Biochemist: What is the target, and where does the binder sit on it?

Structural biologist: It is MsrB, a peptide methionine sulfoxide reductase from Gammaproteobacteria that repairs oxidized methionine. The binder is a nanobody, modelled against a site made mostly of loops. All the structures and binding outcomes here are computational estimates, and none has been measured.

Biochemist: The target sequence is: MSHPDTDSDYDLTPLSEARKQELAASLSEEERRILLNQGTEPPFCGGLLDNKEDGIYHCKLCDLPLFRSTSKFESGTGWPSFYQPFHASHIREIRDTSHGMVRTEIRCARCDGHLGHVFPDGPAPTGLRYCLNSASLTFKA

The starting nanobody, numbered sequentially rather than by an antibody scheme, is: EVQLVESGGGLVQAGESLRLSCAASGSISKITAQGWYRQPPGKQREGVAAILSNGYTVYAESVKGRFAISKANAKNTVYLQMNSLRPEDTAVYYCKVAGRGSAYWGQGTQVTVSS

The predicted pose of the binder on its target:
Amino acid sequence: MSHPDTDSDYDLTPLSEARKQELAASLSEEERRILLNQGTEPPFCGGLLDNKEDGIYHCKLCDLPLFRSTSKFESGTGWPSFYQPFHASHIREIRDTSHGMVRTEIRCARCDGHLGHVFPDGPAPTGLRYCLNSASLTFKA
Amino acid sequence: EVQLVESGGGLVQAGESLRLSCAASGSISKITAQGWYRQPPGKQREGVAAILSNGYTVYAESVKGRFAISKANAKNTVYLQMNSLRPEDTAVYYCKVAGRGSAYWGQGTQVTVSS
Repeated sequence: MSHPDTDSDYDLTPLSEARKQELAASLSEEERRILLNQGTEPPFCGGLLDNKEDGIYHCKLCDLPLFRSTSKFESGTGWPSFYQPFHASHIREIRDTSHGMVRTEIRCARCDGHLGHVFPDGPAPTGLRYCLNSASLTFKA
Repeated sequence: EVQLVESGGGLVQAGESLRLSCAASGSISKITAQGWYRQPPGKQREGVAAILSNGYTVYAESVKGRFAISKANAKNTVYLQMNSLRPEDTAVYYCKVAGRGSAYWGQGTQVTVSS
């Protein structure tokens, strides 16, 4: 049996609920609403939407790297968009079959924090658009 | 290759309505979103509204409930209906089309709302 999920250089051990809540104590109420309660920030107002700097976007809660600036693209949607994650194992995908809609939710693989959704309408090379809440991310140059 | 032309701007009084149109020439495959941005005097350009490829509409909080975005696919045209206009809506309004990592902008149309 191969180990397809173990090629990351990062510790991906899932956080306990207690540890997750401890880290969440430093988050704003809006950040907790989004990361812990699957909220969505308003379009066009997120602080990282127009960020063009080179660097890495980390999970706001647990600091796992999630996306590189080199994967960021202009989607026109009002939310930050990426065509691939920092490492595939850092993102969990969950099928969301909520009433009337089928979407794929994405979460941080380590802390299970809500990040946004992924769609098949993105650019080459992946054809994917990872649509993120700025409030779920910290940018590090 | 894609040209976007805005129209419908002008001078109106507060409380009145205006409808902007954005006509696209050429074909944009694999569109992610079509929308409107505005640049108020002396400020940075800001997003106003977008209609996504699946038909979902999004709005900036400052215009939600007053503005409505729509499109007419047969005419290759995106519209912005602006109701209950306020002096702070005064700006140059730009049409934007985004697809597969590329974005195209119109030249802009002036909207001025007097008190």

What does T32R do in the nanobody's CDR1?

Structural biologist: It is predicted to be very damaging. Thr32 packs against the target's Ser75, whereas the arginine variant has no reliable docked position. A long, charged side chain may be hard to fit where a compact one sits.

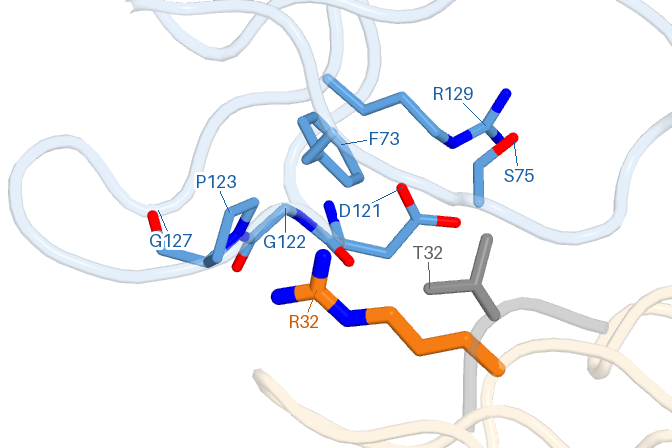
T32R overlaid on the parent's pose, with the old side chain in gray, the new one in orange and target residues, including Ser75, Asp121 and Arg129, in blue. Here and below, any dashes link polar atoms that lie close in one sampled model; a bond that most other predictions lack is treated as absent in the text.

Biochemist: And T32A, at the same position?

Structural biologist: The modelled interface again deteriorates sharply. Alanine removes the hydroxyl and a methyl from the side chain that meets the target's Ser75, and the binding arrangement becomes uncertain. With both a larger and a smaller residue faring badly, threonine's particular shape and polarity seem to matter.

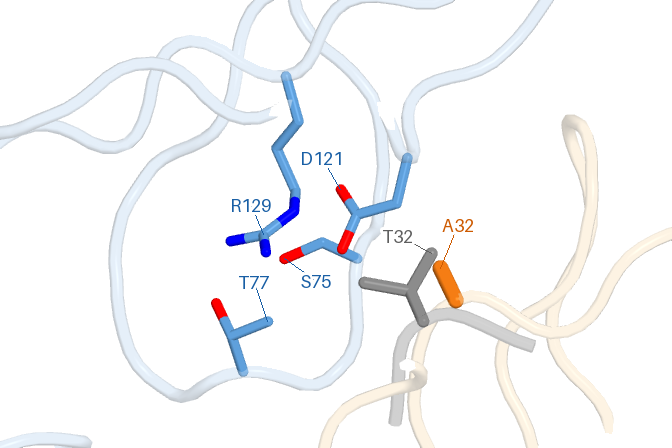
T32A with target residues Ser75, Thr77, Asp121 and Arg129.

Biochemist: What about G101W in CDR3?

Structural biologist: That variant is predicted to bind much more weakly. Gly101 only grazes the target's Phe73, Glu74 and Pro123, and with tryptophan the model cannot place the nanobody with confidence. The indole may lack room, or the loop may need glycine's backbone freedom.

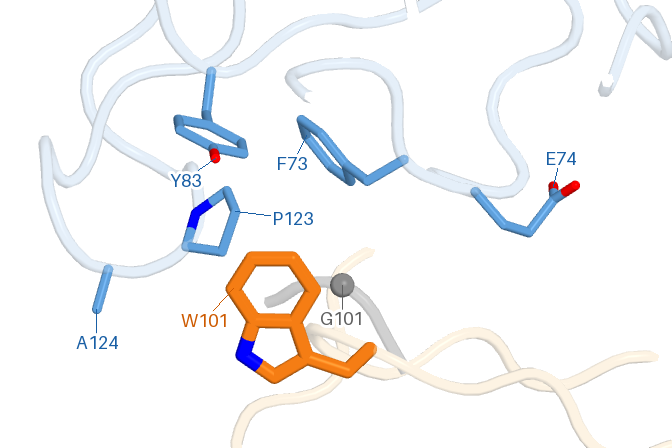
G101W with target residues Phe73, Glu74, Tyr83 and Pro123.

Biochemist: How does G99Q fare in the same loop?

Structural biologist: It is predicted to be advantageous, so it becomes part of the parent sequence. Neither glycine nor glutamine makes a lasting contact with the target here, which leaves the gain without a direct explanation. Replacing a flexible glycine might favor a loop shape that suits the site.

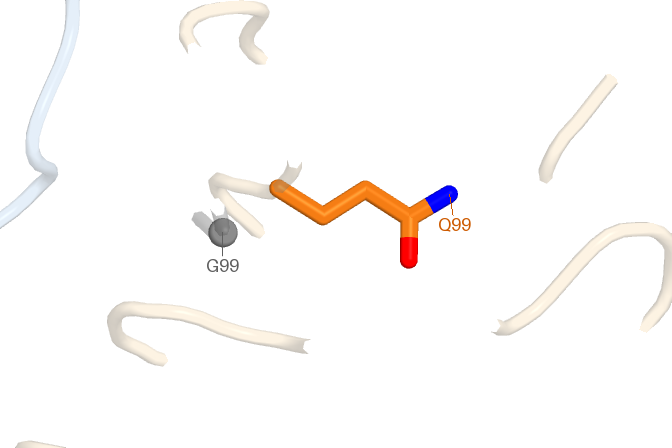
G99Q, with no target residue near enough to draw.

Biochemist: What happens with A103T, further along CDR3?

Structural biologist: The modelled interface deteriorates badly. In the new parent sequence, Ala103 packs against the target's Glu74, but the threonine variant has no dependable fit. Threonine branches right next to the backbone, which could crowd a spot that suits a lone methyl.

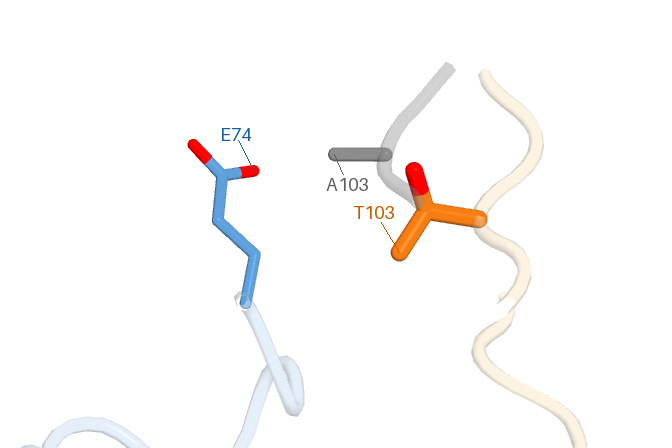
A103T beside the target's Glu74.

Biochemist: And A103N?

Structural biologist: This too is predicted to be very damaging. Asparagine could in principle donate a hydrogen bond to the target's Glu74, yet no credible complex emerges to replace the alanine's packing. Its extra size may outweigh anything the amide offers.

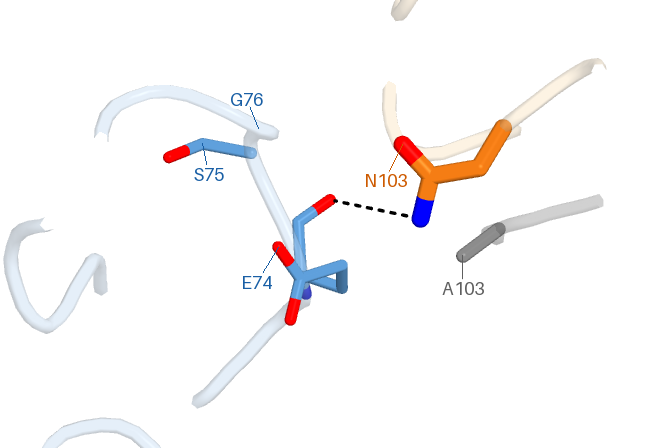
A103N with target residues Glu74, Ser75 and Gly76.

Biochemist: What does Y59W do in CDR2?

Structural biologist: The variant is predicted to bind more weakly, so Tyr59 stays. Both aromatic residues merely brush the target's Pro43 and Phe44, and the larger ring adds no real packing. Elsewhere, the nanobody's Ala98 loses its contact with the target's Ser75, suggesting a small shift in how the binder sits.

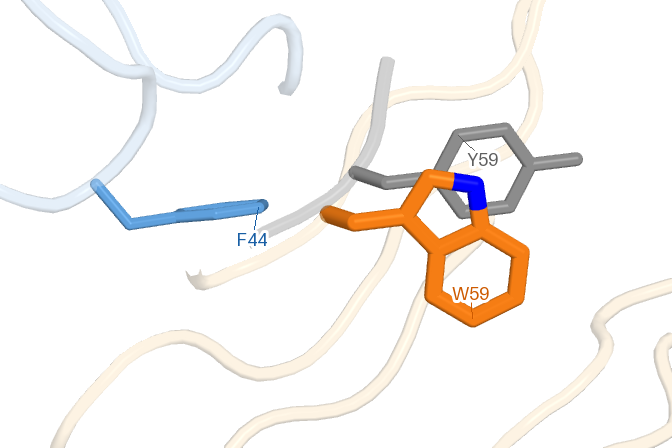
Y59W near the target's Phe44.

Biochemist: What about V58D, one residue earlier?

Structural biologist: The modelled interface deteriorates severely. Val58 nestles against the target's Pro43, Phe44 and Trp79, a hydrophobic patch well suited to its methyl groups. With aspartate the docking is unresolved, plausibly because a carboxylate pays heavily to give up water against nonpolar rings.

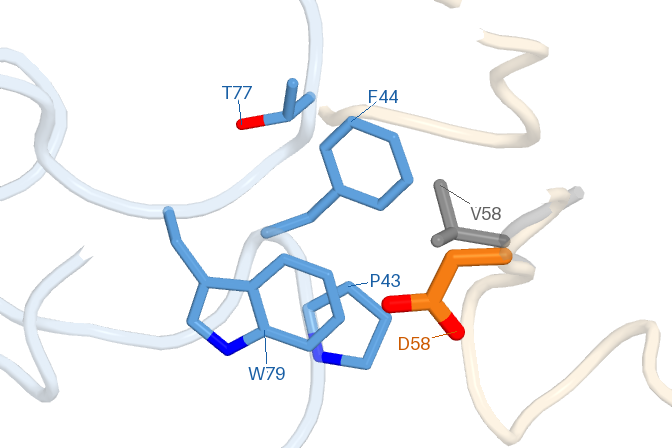
V58D overlaid on the parent's pose, with target residues Pro43, Phe44, Thr77 and Trp79.

Biochemist: Back in CDR3, how does G101F fare?

Structural biologist: Much weaker binding is predicted. In the current parent sequence, the backbone of Gly101 hydrogen-bonds to the backbone of the target's Glu74, while phenylalanine leaves the nanobody's placement in doubt. Such a close approach probably has little room for a ring, which would also fit the tryptophan result.

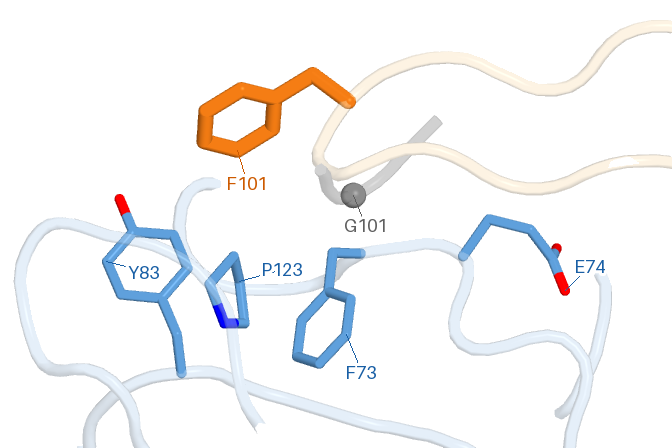
G101F with target residues Phe73, Glu74, Tyr83 and Pro123.

Biochemist: And A103I?

Structural biologist: It is predicted to be strongly damaging. The alanine's contact with the target's Glu74 gives way to a complex too uncertain to interpret. Isoleucine is nonpolar, unlike threonine and asparagine, so the likely problem shared by all three is bulk.

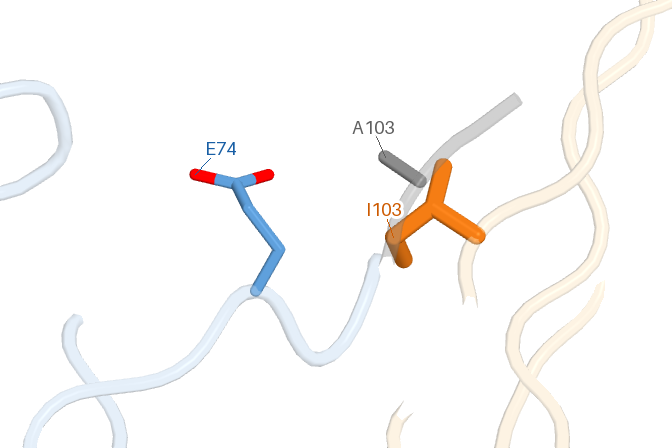
A103I beside the target's Glu74.

Biochemist: What comes of A98K, also in CDR3?

Structural biologist: The modelled interface deteriorates greatly. Ala98 lies against the target's Ser75, and the lysine variant finds no convincing way to dock. Although the target's acidic Glu74 is nearby, a long side chain may simply not fit where the methyl does.

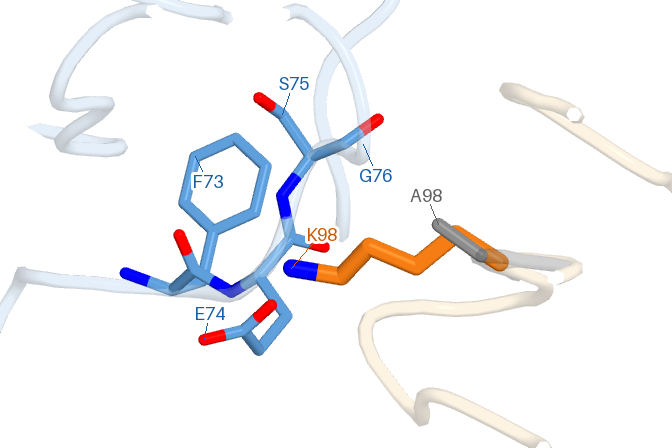
A98K overlaid on the parent's pose, with target residues Phe73, Glu74, Ser75 and Gly76.

Biochemist: What about R100I, in the same loop?

Structural biologist: That variant is predicted to bind far more weakly, and its orientation on the target is unclear. Arg100 packs on the target's Asp121, Gly122 and Pro123 in the starting design, but in the current parent sequence it only skims Pro123. So light a contact does not explain so large a loss.

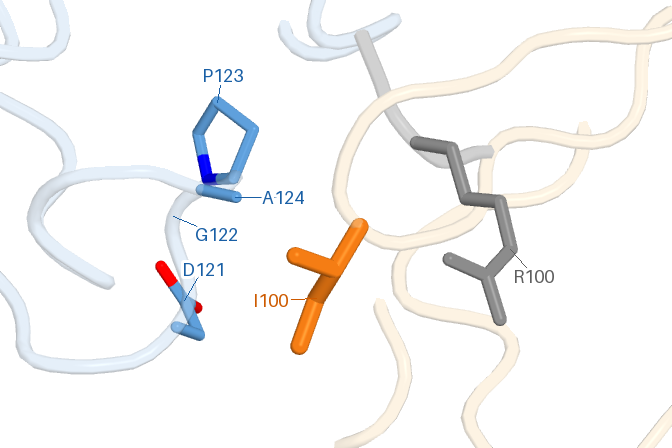
R100I with target residues Asp121, Gly122, Pro123 and Ala124.

Biochemist: How does V58Y do in CDR2?

Structural biologist: It is predicted to be highly damaging. An aromatic ring might seem a natural partner for the target's Pro43, Phe44 and Trp79, but valine's packing there is replaced by no trustworthy arrangement. Taken with the aspartate result, this suggests the patch needs a side chain that is both nonpolar and compact.

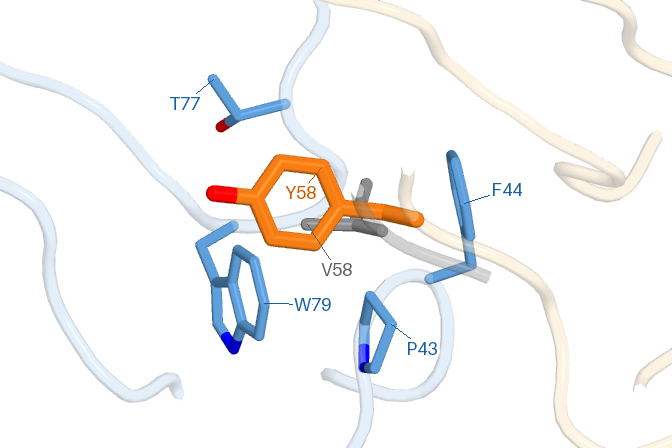
V58Y with target residues Pro43, Phe44, Thr77 and Trp79.

Biochemist: And R100T in CDR3?

Structural biologist: The modelled interface deteriorates, though less than with isoleucine. Arginine's light touch on the target's Pro123 again gives way to uncertain docking. Both replacements are uncharged and beta-branched, so the cost could come from losing a positive charge near the target's acidic residues or from reshaping the loop.

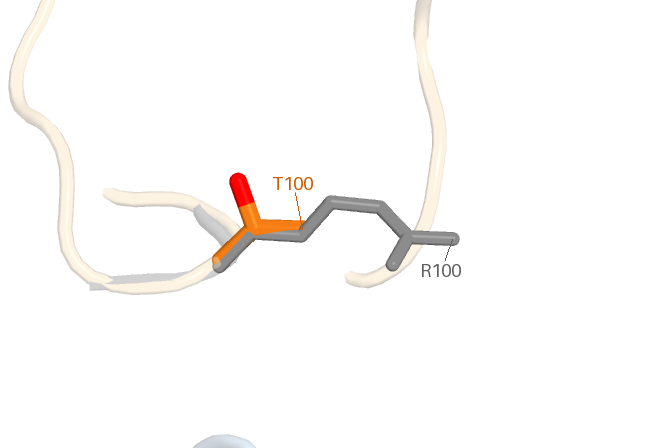
R100T, with no target residue near enough to draw.

Biochemist: What does S102T do, two residues along?

Structural biologist: The variant is predicted to bind more tightly and becomes the parent sequence. Serine and threonine both make only glancing contact with the target's Glu74, so no new interaction accounts for the gain. Threonine keeps the hydroxyl and adds a methyl, which may help steady the loop.

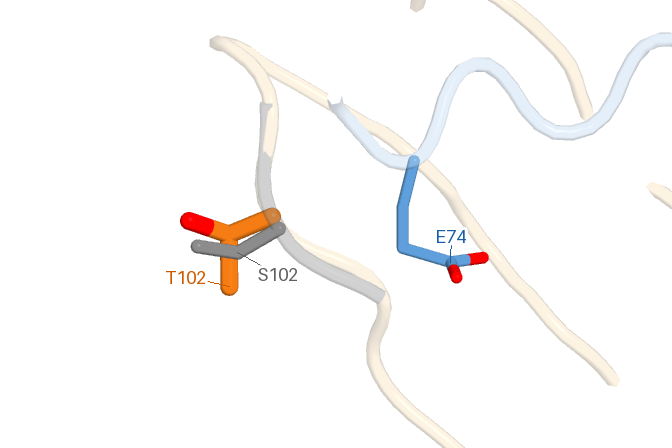
S102T beside the target's Glu74.

Biochemist: What about A103T, now with Thr102 next to it?

Structural biologist: Once more it is predicted to be very damaging. Ala103 still packs on the target's Glu74, and threonine still leaves the complex poorly defined. The apparent size limit at this position persists despite the new neighbor.

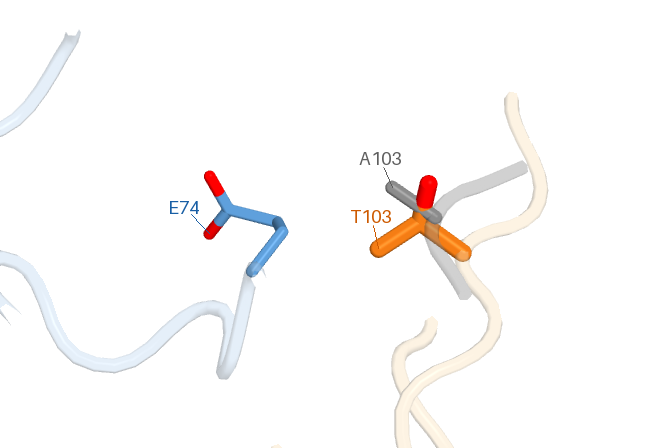
A103T in the Thr102 background, beside the target's Glu74.

Biochemist: How does Y56E fare in CDR2?

Structural biologist: The modelled interface improves greatly, and Glu56 joins the parent sequence. Neither tyrosine nor glutamate holds a stable contact with the target, so the visible changes lie elsewhere. The nanobody's Ala33 now packs on the target's Thr77. Its Ser53 packs on the target's Asp121 and recovers a hydrogen bond to it seen in the starting design. Trading a bulky ring for a water-loving carboxylate may let CDR1 and CDR2 settle better, though that is an inference.

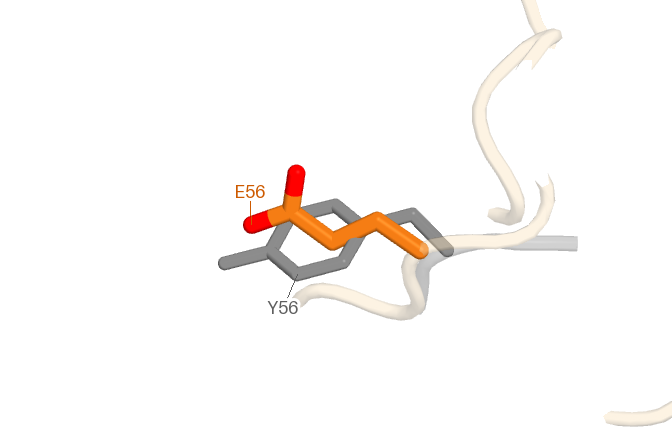
Y56E, with no target residue near enough to draw.

Biochemist: And A33T in CDR1?

Structural biologist: Binding is predicted to be much weaker, so Ala33 stays. Threonine keeps alanine's packing on the target's Gly76 and Thr77 and adds a hydrogen bond to the backbone of Ser75. The nanobody's Lys96 also gains packing on the target's Glu74. These contacts do not explain the loss, and they show that extra interactions need not mean a better design.

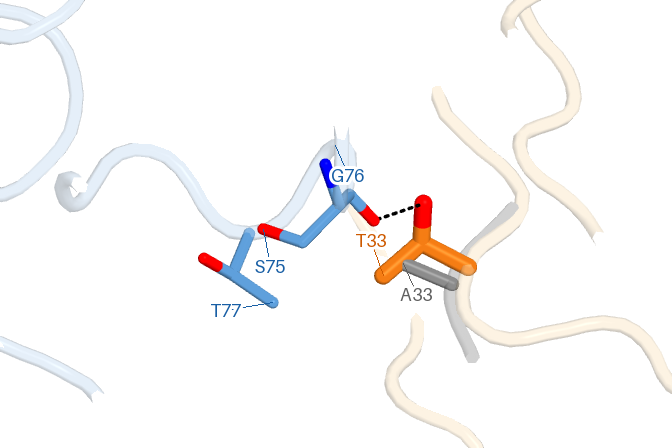
A33T with target residues Ser75, Gly76 and Thr77.

Biochemist: Which design comes out best overall?

Structural biologist: The one carrying Y56E, G99Q and S102T. It is predicted to bind far more tightly than the starting nanobody, and its interface is modelled with confidence.

Its sequence is: EVQLVESGGGLVQAGESLRLSCAASGSISKITAQGWYRQPPGKQREGVAAILSNGETVYAESVKGRFAISKANAKNTVYLQMNSLRPEDTAVYYCKVAQRGTAYWGQGTQVTVSS

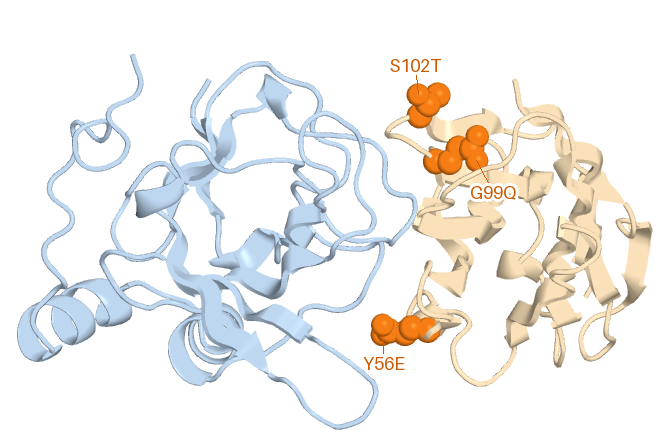
The whole final complex, with the target in pale blue, the nanobody in pale orange and the side chains that differ from the start as orange spheres.

Biochemist: So what does this target want from a binder?

Structural biologist: The predictions favor small side chains against the target loop running from Glu74 to Thr77. On the nanobody, Ala103 meets Glu74, Ala98 meets Ser75, and Ala33 covers Gly76 and Thr77. The nanobody's Thr32 also packs on Ser75 and, in the final design, hydrogen-bonds to the backbone of the target's Asp121. At the target's Pro43, Phe44 and Trp79, they favor a compact hydrophobic residue such as the binder's Val58.

Other contacts complete the modelled interface, although no variant probes them. The nanobody's Lys96 forms a salt bridge with the target's Glu74, Ser53 hydrogen-bonds to Asp121, and Leu52 packs on Thr77. From the framework, Tyr37 and Glu61 rest on the target's Phe44 and Pro42, respectively.

The predicted gains come from nanobody positions with little or no direct contact, where glutamate is favored at 56, glutamine at 99 and threonine at 102. The predictions argue against enlarging the binder's Ala33, Ala98 or Ala103, putting a ring in place of Gly101, or giving position 58 a negative charge or an aromatic side chain. They also favor keeping its Thr32, Tyr59 and Arg100 over every replacement tried.